Engineer: What is the target?

Analyst: It is a tetratricopeptide repeat protein from Nostocaceae, possibly a single domain of a larger protein. The site is a mostly helical surface near its C-terminal end, mixing nonpolar and charged side chains, with a loop at one edge.

Engineer: We start from a 68-residue minibinder, with these sequences.

Target: ARDSLGDYQGAIEDYNQAIKLEPNNAYHYNNRGYSRYKLGDYKGATKDYNEAIELNCNDAIIFNNRAMAREKLNDNEGAIKDYNRAIQIKPNYANSYKNKGQLYYGLNNRQDAILNYEQAANLYLNQGDLEQYQKAINKLKKLESPWWRL

Starting binder: MESKKEKKKKLEKAFIELAGEVLAKEARGEKLSPKEIAELAKVTSKKYGVDAADLFFMAYYFLKRIRQ

Predicted structure:
Amino acid sequence: ARDSLGDYQGAIEDYNQAIKLEPNNAYHYNNRGYSRYKLGDYKGATKDYNEAIELNCNDAIIFNNRAMAREKLNDNEGAIKDYNRAIQIKPNYANSYKNKGQLYYGLNNRQDAILNYEQAANLYLNQGDLEQYQKAINKLKKLESPWWRL
Amino acid sequence: MESKKEKKKKLEKAFIELAGEVLAKEARGEKLSPKEIAELAKVTSKKYGVDAADLFFMAYYFLKRIRQ
């Protein structure tokens, strides 16, 4: 696929052909959905992620990706449900907690943003991902600044 | 002028050193207060040339995690 080079339209064309040859391969739909998402086609991305899930893909990443697309479509309730499903499938999938935290932050739900960013931070630290740990801590710092007096 | 990537690397190294010191003190039964963590972060931040507040928050949440 051409998506690693930033040619998302070409990648979609490649996945169209792959789907013709292998119409029951969930990952072709997931990968086309990702390319559509990167081009801003969030409705098309969601339809592809739906198909990937319907083909019995029980992959936390696909649910996380659909949640991200739903968030862009202002379906925040649907996004939260999909993030929760990703977490149910893979409880140590830090990205879904981070993305939930970011969604709650954008909704001005400070308490739930903190809870989810803390969980993401804990998981990133346990997994040795210090870059993502730093990013999560930066979000927590912003959310907790009013009580911080040092 | 330091790049964003260079700043991240310095902060990671500073955090690894400070986390080790915090773990050692915690293992000896020392009950570190936020003020004591801040003092340790000031010393380590000067050593690595990093922002003390950033380092403090990383160490503070690290300690909060290990106490759970």

Analyst: The binder meets the site mainly through helices 1 and 3. The structures are computed rather than measured, so every effect on binding is a prediction.

Engineer: Each round changes the parent, meaning the best design so far. How does K8D/K64E fare?

Analyst: It underperforms in silico. In the parent, Lys8 on binder helix 1 forms a salt bridge with target Glu131 while lying near the like-charged Lys135, and Lys64 on helix 3 pairs with target Glu118. The variant cannot be placed reliably. Acids facing those glutamates may be repelled, but the blame cannot be divided between the changes.

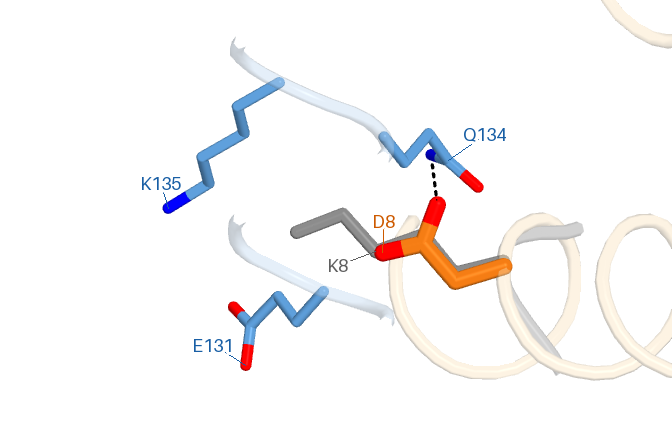
K8D near target Glu131, Gln134 and Lys135, with the old side chain gray, the new one orange and target residues blue. Only one of the repeated predictions is pictured each time, with dashes for its possible hydrogen bonds; the text goes by what most predictions agree on, which may be fewer bonds.

Engineer: What about K64Q alone?

Analyst: It is predicted to be severely damaging. Neutral glutamine cannot keep the salt bridge to target Glu118, and the binding mode becomes uncertain. That suggests the positive charge matters here, although the contacts do not explain why this fares worse than the double charge reversal.

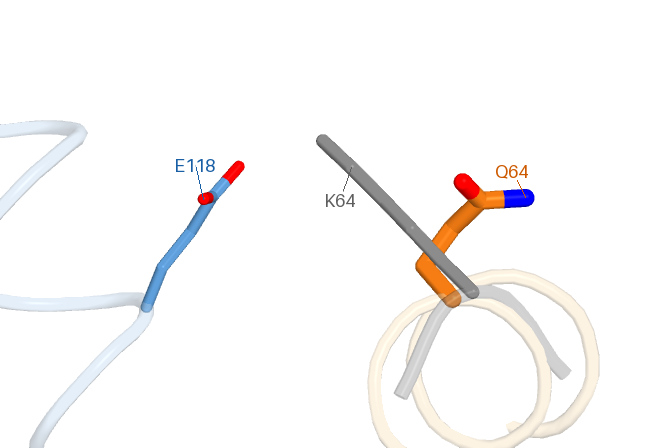
K64Q beside target Glu118, with the variant laid onto the earlier design's pose.

Engineer: And D51Y, in a binder loop?

Analyst: This underperforms the parent in silico. Asp51 only grazes target Lys141, and the tyrosine variant has no dependable placement. Losing a negative charge near that lysine, or disturbing the loop, might be responsible, but so faint a contact settles little.

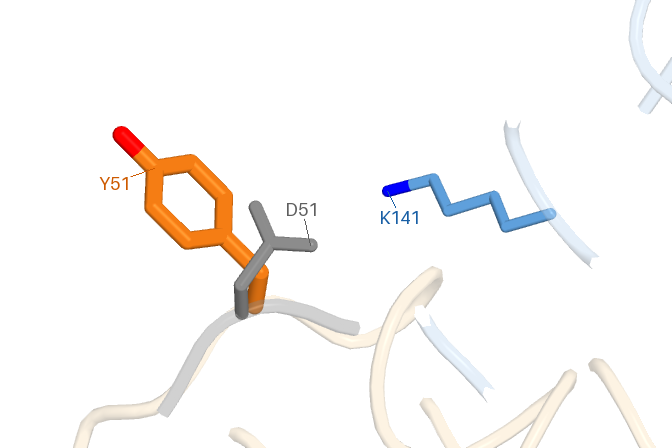
D51Y near target Lys141, with the variant laid onto the earlier design's pose.

Engineer: What happens with F62Q?

Analyst: The prediction is heavy damage. Phe62, on binder helix 3, rests against target Leu125 and has a backbone hydrogen bond with Tyr133. With glutamine, the model finds no convincing way to seat the binder. A polar amide is probably a poor substitute for an aromatic ring against leucine.

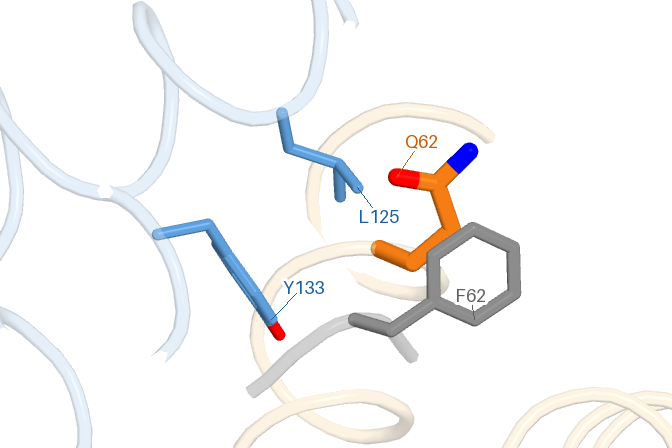
F62Q with target Leu125 and Tyr133.

Engineer: How about L11F/F15L?

Analyst: The pair is predicted to be damaging. On binder helix 1, Leu11 lies against target Gln134, while Phe15 covers Leu125, Leu130 and Tyr133. Swapping them preserves the helix's composition, yet leaves the complex poorly defined. The ring's position seems to matter, though this round cannot separate crowding at 11 from lost coverage at 15. The starting design remains the parent.

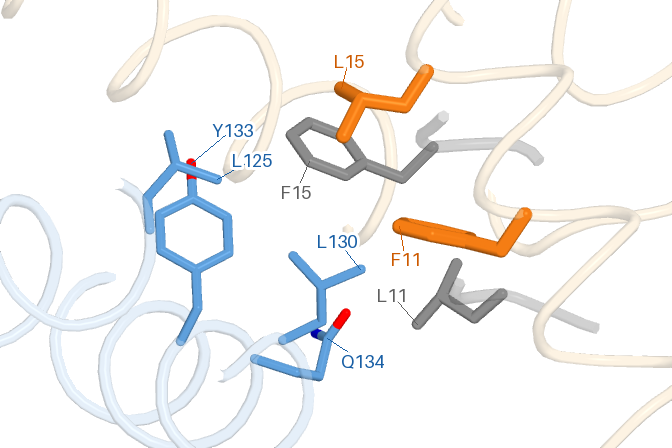
L11F and F15L with target Leu125, Leu130, Tyr133 and Gln134.

Engineer: What does E12Q/F57W do?

Analyst: It outperforms the parent in silico by a wide margin. On binder helix 1, Gln12 leans on target Leu130 as the glutamate did. On helix 3, Phe57 contacted target Lys141 and Trp148, whereas Trp57 holds only to Lys141 in this model. The contacts therefore do not explain the gain. Removing a charge beside a leucine could help, as could laying a broader ring along the lysine's carbon chain, but neither change is isolated. Both are carried forward.

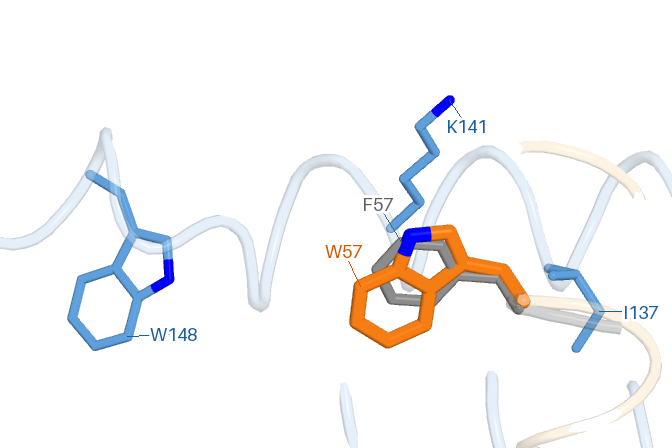
F57W with target Ile137, Lys141 and Trp148.

Engineer: What about Q68Y, at the binder's C-terminus?

Analyst: In silico, it underperforms the new parent. Gln68 brushes target Asn122, and tyrosine finds no lasting contact. The ring seems to gain no partner at this edge, though the small contact lost hardly accounts for the decline.

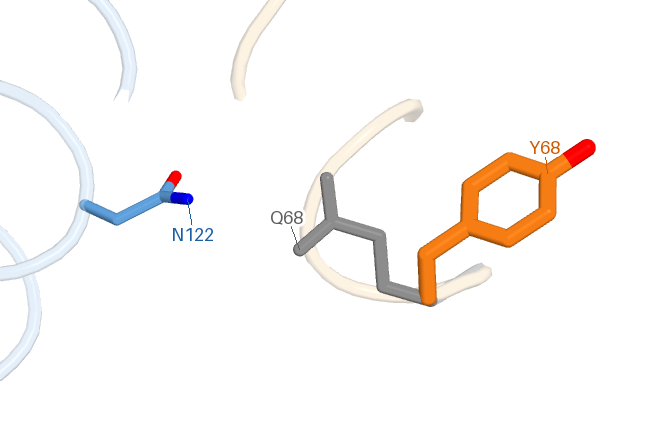
Q68Y near target Asn122.

Engineer: And K8S?

Analyst: That is predicted to be advantageous. Binder position 8 gives up its salt bridge with target Glu131, sheds the like-charge encounter with Lys135 and gains a hydrogen bond to Gln134. With opposite target charges so close together, either a lysine or an aspartate would have an unfavorable neighbor, so a small neutral side chain may fit better. Ser8 joins the parent.

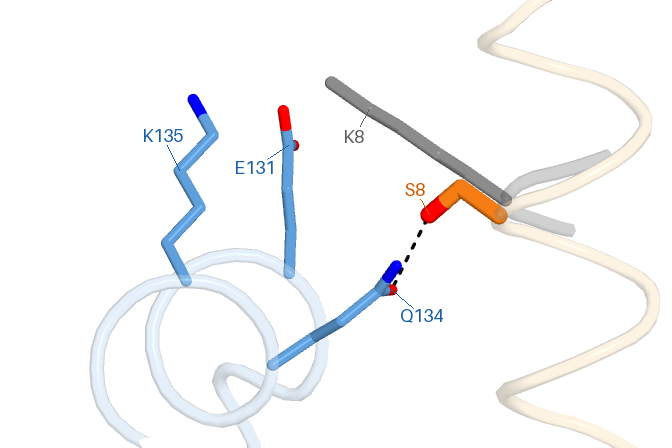
K8S with target Glu131, Gln134 and Lys135.

Engineer: How does D54S/F62Q compare?

Analyst: It underperforms badly in silico. On binder helix 3, the salt bridge from Asp54 to target Lys141 dwindles to a faint touch from serine. Gln62 keeps the Leu125 contact and the backbone hydrogen bond with Tyr133. Elsewhere, binder Trp57 reaches target Ile137 and binder Arg65 hydrogen-bonds to Asn122, without rescuing the design. F62Q alone was very damaging in an earlier parent, so touching Leu125 is apparently not enough without suitable chemistry. The separate cost of D54S is unknown.

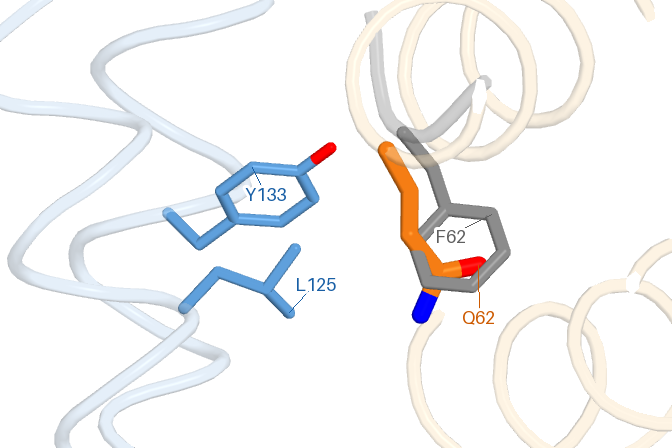
F62Q with target Leu125 and Tyr133.

Engineer: What about P34V, on helix 2?

Analyst: It is predicted to be tolerated, with no real difference. Binder Pro34 sits against target Trp148, and valine makes no persistent contact. That interaction appears dispensable, but with nothing gained, the parent keeps proline.

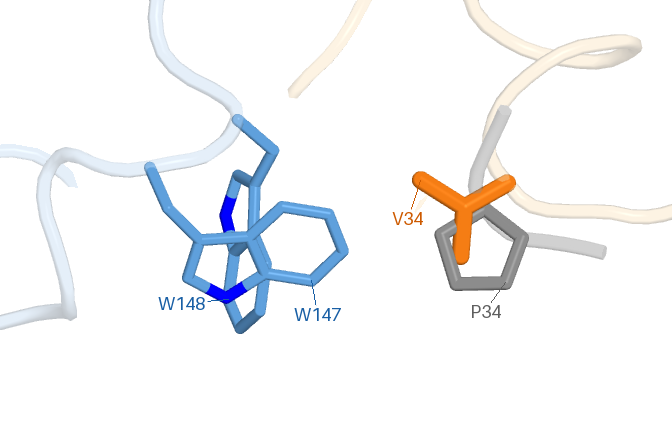
P34V near target Trp147 and Trp148.

Engineer: And K42R, on the same helix?

Analyst: The variant comes out level with the parent in silico. Neither lysine nor arginine at binder position 42 engages the target consistently, and the charge is unchanged. Lysine stays.

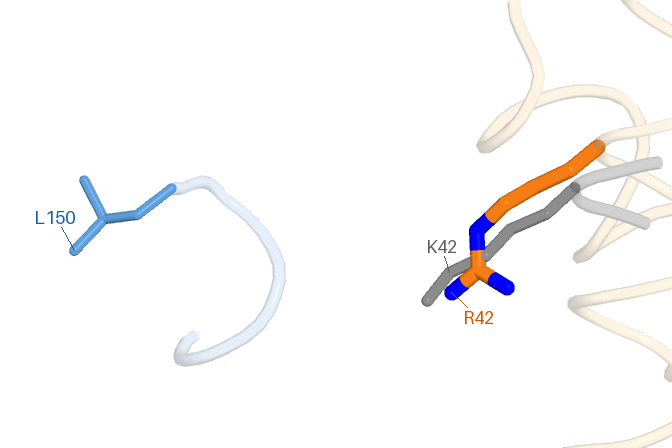
K42R near target Leu150.

Engineer: What happens with R65F?

Analyst: It outperforms the parent in silico. Arg65, on binder helix 3, lies against target Asn122 and hydrogen-bonds to Asn126. Phenylalanine loses that bond but keeps Asn122 and spreads across Glu118, Ala121 and Tyr133. The alanine, the tyrosine ring and the carbon portions of the polar residues plausibly form a shelf that suits a flat, nonpolar side chain. Phe65 is carried forward.

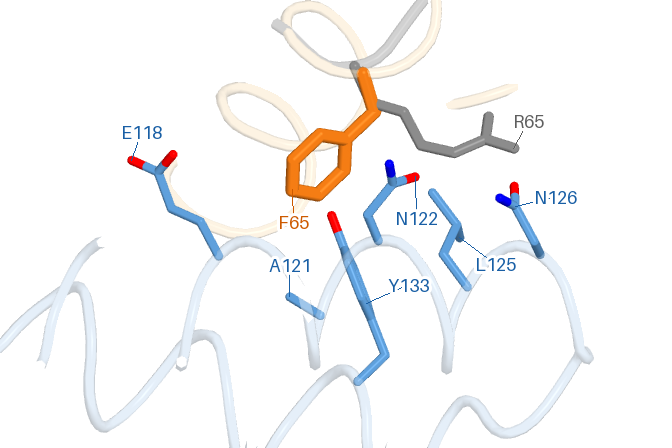
R65F with target Glu118, Ala121, Asn122, Leu125, Asn126 and Tyr133.

Engineer: How about V22I?

Analyst: The prediction is that it is tolerated, without benefit. This position on binder helix 1 has no regular contact with the target as either residue, so the extra carbon adds nothing to the interface. Valine remains.

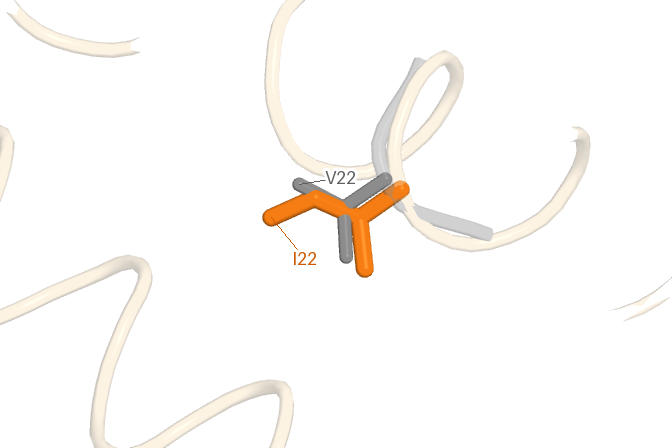
V22I, with no target residue close enough to be drawn.

Engineer: What does F15L do by itself?

Analyst: It is predicted to be damaging. Where binder Phe15 spans target Leu125, Leu130 and Tyr133, leucine just skims Tyr133. The neighboring binder Ile16 also loses its hold on Leu130. Leucine is still hydrophobic, so the shortfall is probably one of reach and shape.

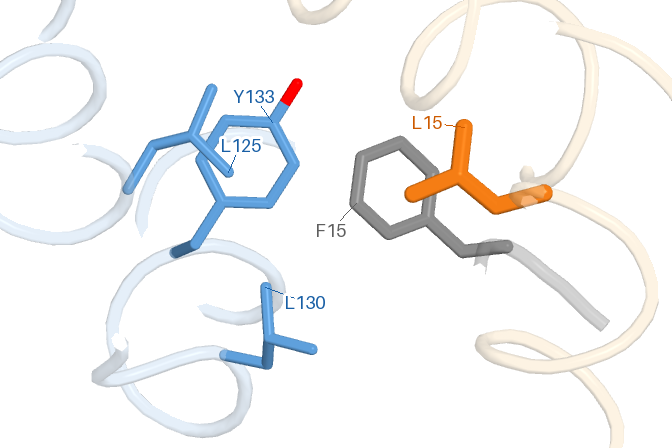
F15L with target Leu125, Leu130 and Tyr133.

Engineer: And Y60K?

Analyst: It makes no appreciable difference in silico. Tyr60, on binder helix 3, has no stable partner on the target, and lysine only grazes Glu144. The charges are complementary, but no salt bridge forms, and the change is not kept.

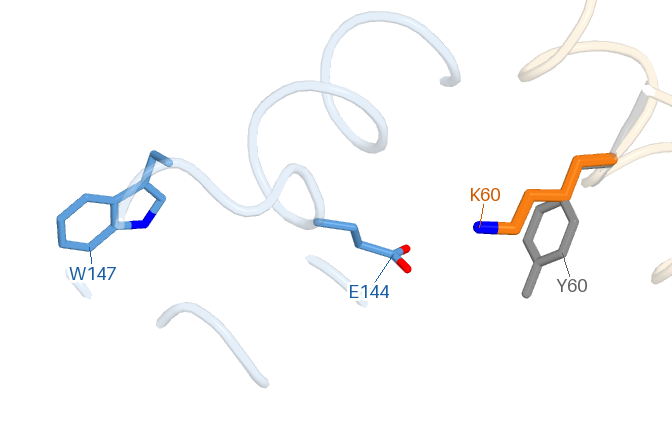
Y60K near target Glu144 and Trp147.

Engineer: How does F15V fare?

Analyst: It underperforms the parent sharply in silico. Valine at binder position 15 keeps no sustained contact with target Leu125, Leu130 or Tyr133, and binder Ile16 again comes away from Leu130. From phenylalanine to leucine to valine, the outcome worsens as the side chain shrinks, suggesting that this patch needs filling. Valine's weaker preference for helices may add to the cost.

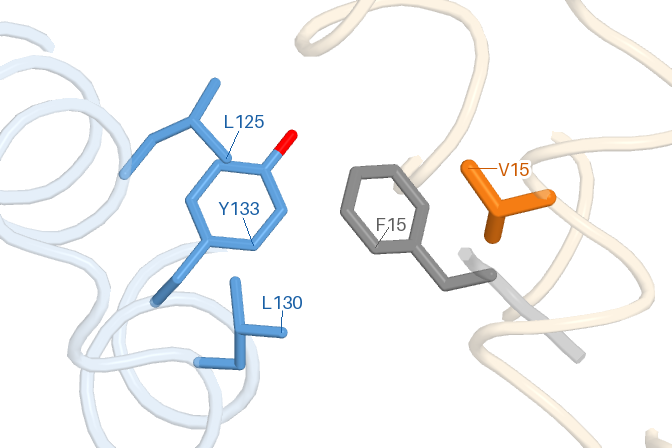
F15V with target Leu125, Leu130 and Tyr133.

Engineer: What about V22I/A53E?

Analyst: Together they are predicted to be tolerated, leaving the design about where it was. Binder position 22 still does not engage the target. On helix 3, the light touch of Ala53 on target Lys141 becomes fuller contact with glutamate, though not a salt bridge. Binder Asp54 already pairs with that lysine, which may leave little for another acid to contribute. Neither change is kept.

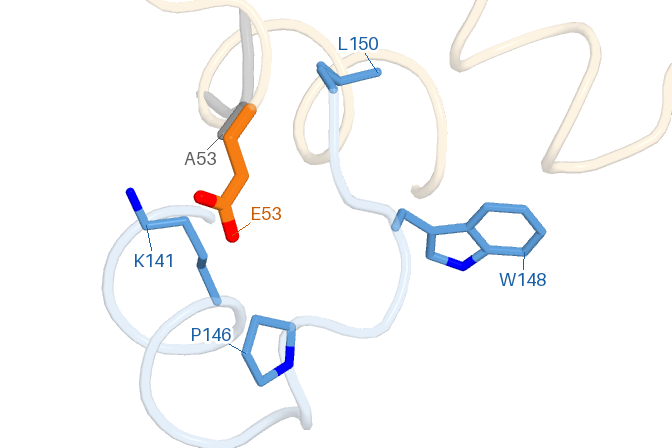
A53E with target Lys141, Pro146, Trp148 and Leu150.

Engineer: And K42E?

Analyst: Its predicted effect is neutral. Glutamate, like lysine, makes no enduring target contact from binder helix 2. With both arginine and a charge reversal tolerated, position 42 appears to lie outside the working interface. The parent is unchanged.

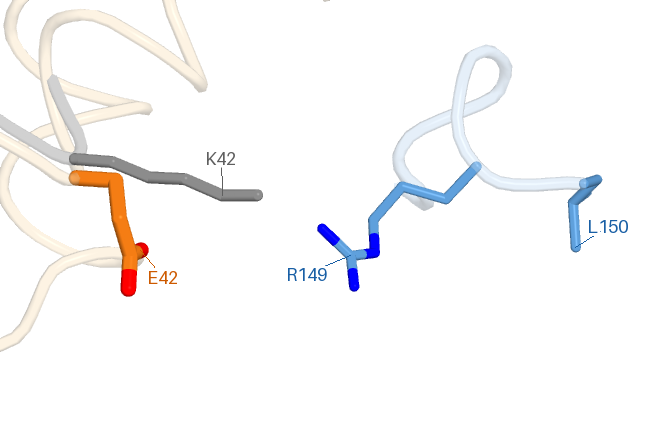
K42E near target Arg149 and Leu150.

Engineer: Which design is best overall?

Analyst: The one carrying K8S/E12Q/F57W/R65F. It far outperforms the starting design in silico, and its interface is modeled with confidence.

Final binder: MESKKEKSKKLQKAFIELAGEVLAKEARGEKLSPKEIAELAKVTSKKYGVDAADLFWMAYYFLKFIRQ

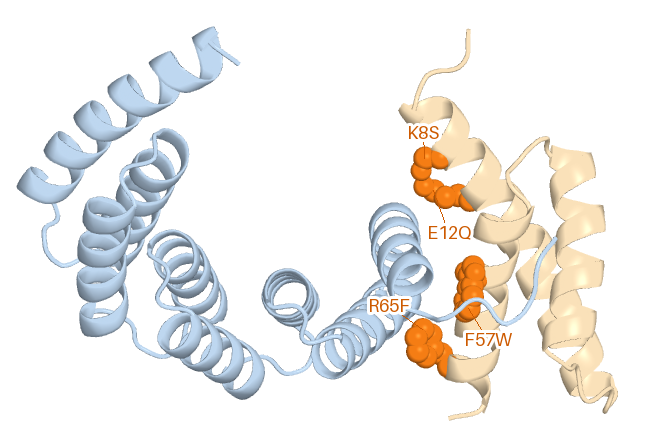
The whole final complex, with the target pale blue, the binder pale orange and the side chains that differ from the start as orange spheres.

Engineer: So what does this target want from a binder?

Analyst: The predictions favor large aromatic side chains over the patch formed by target Ala121, Leu125, Leu130 and Tyr133. Binder Phe15, Phe62 and Phe65 fill that role, and each does better than the alternatives compared at its position. Binder Leu11, Ile16 and Met58 add nonpolar contact around them.

Further along, binder Trp57 lies against target Lys141, Glu144 and Trp148 in the final model, and Phe56 also meets Trp148. The favorable result for Trp57 is shared with Gln12, beside target Leu130. Binder Tyr61 covers target Ile137 and Leu140 and hydrogen-bonds to Glu118 and Glu144, though its importance is untested.

Among polar contacts, the predictions favor a positive charge at binder position 64 facing target Glu118, and a small neutral hydrogen-bonding residue at 8, amid target Glu131, Gln134 and Lys135. Keeping binder Asp54 opposite target Lys141 is prudent, although it was never changed alone.

They argue against shrinking binder position 15, making 62 polar, removing the positive charge at 64, or putting tyrosine at 51 or 68. The changes tried at 22, 34, 42, 53 and 60 matter little, so predicted binding depends chiefly on the faces of helices 1 and 3 that meet the target.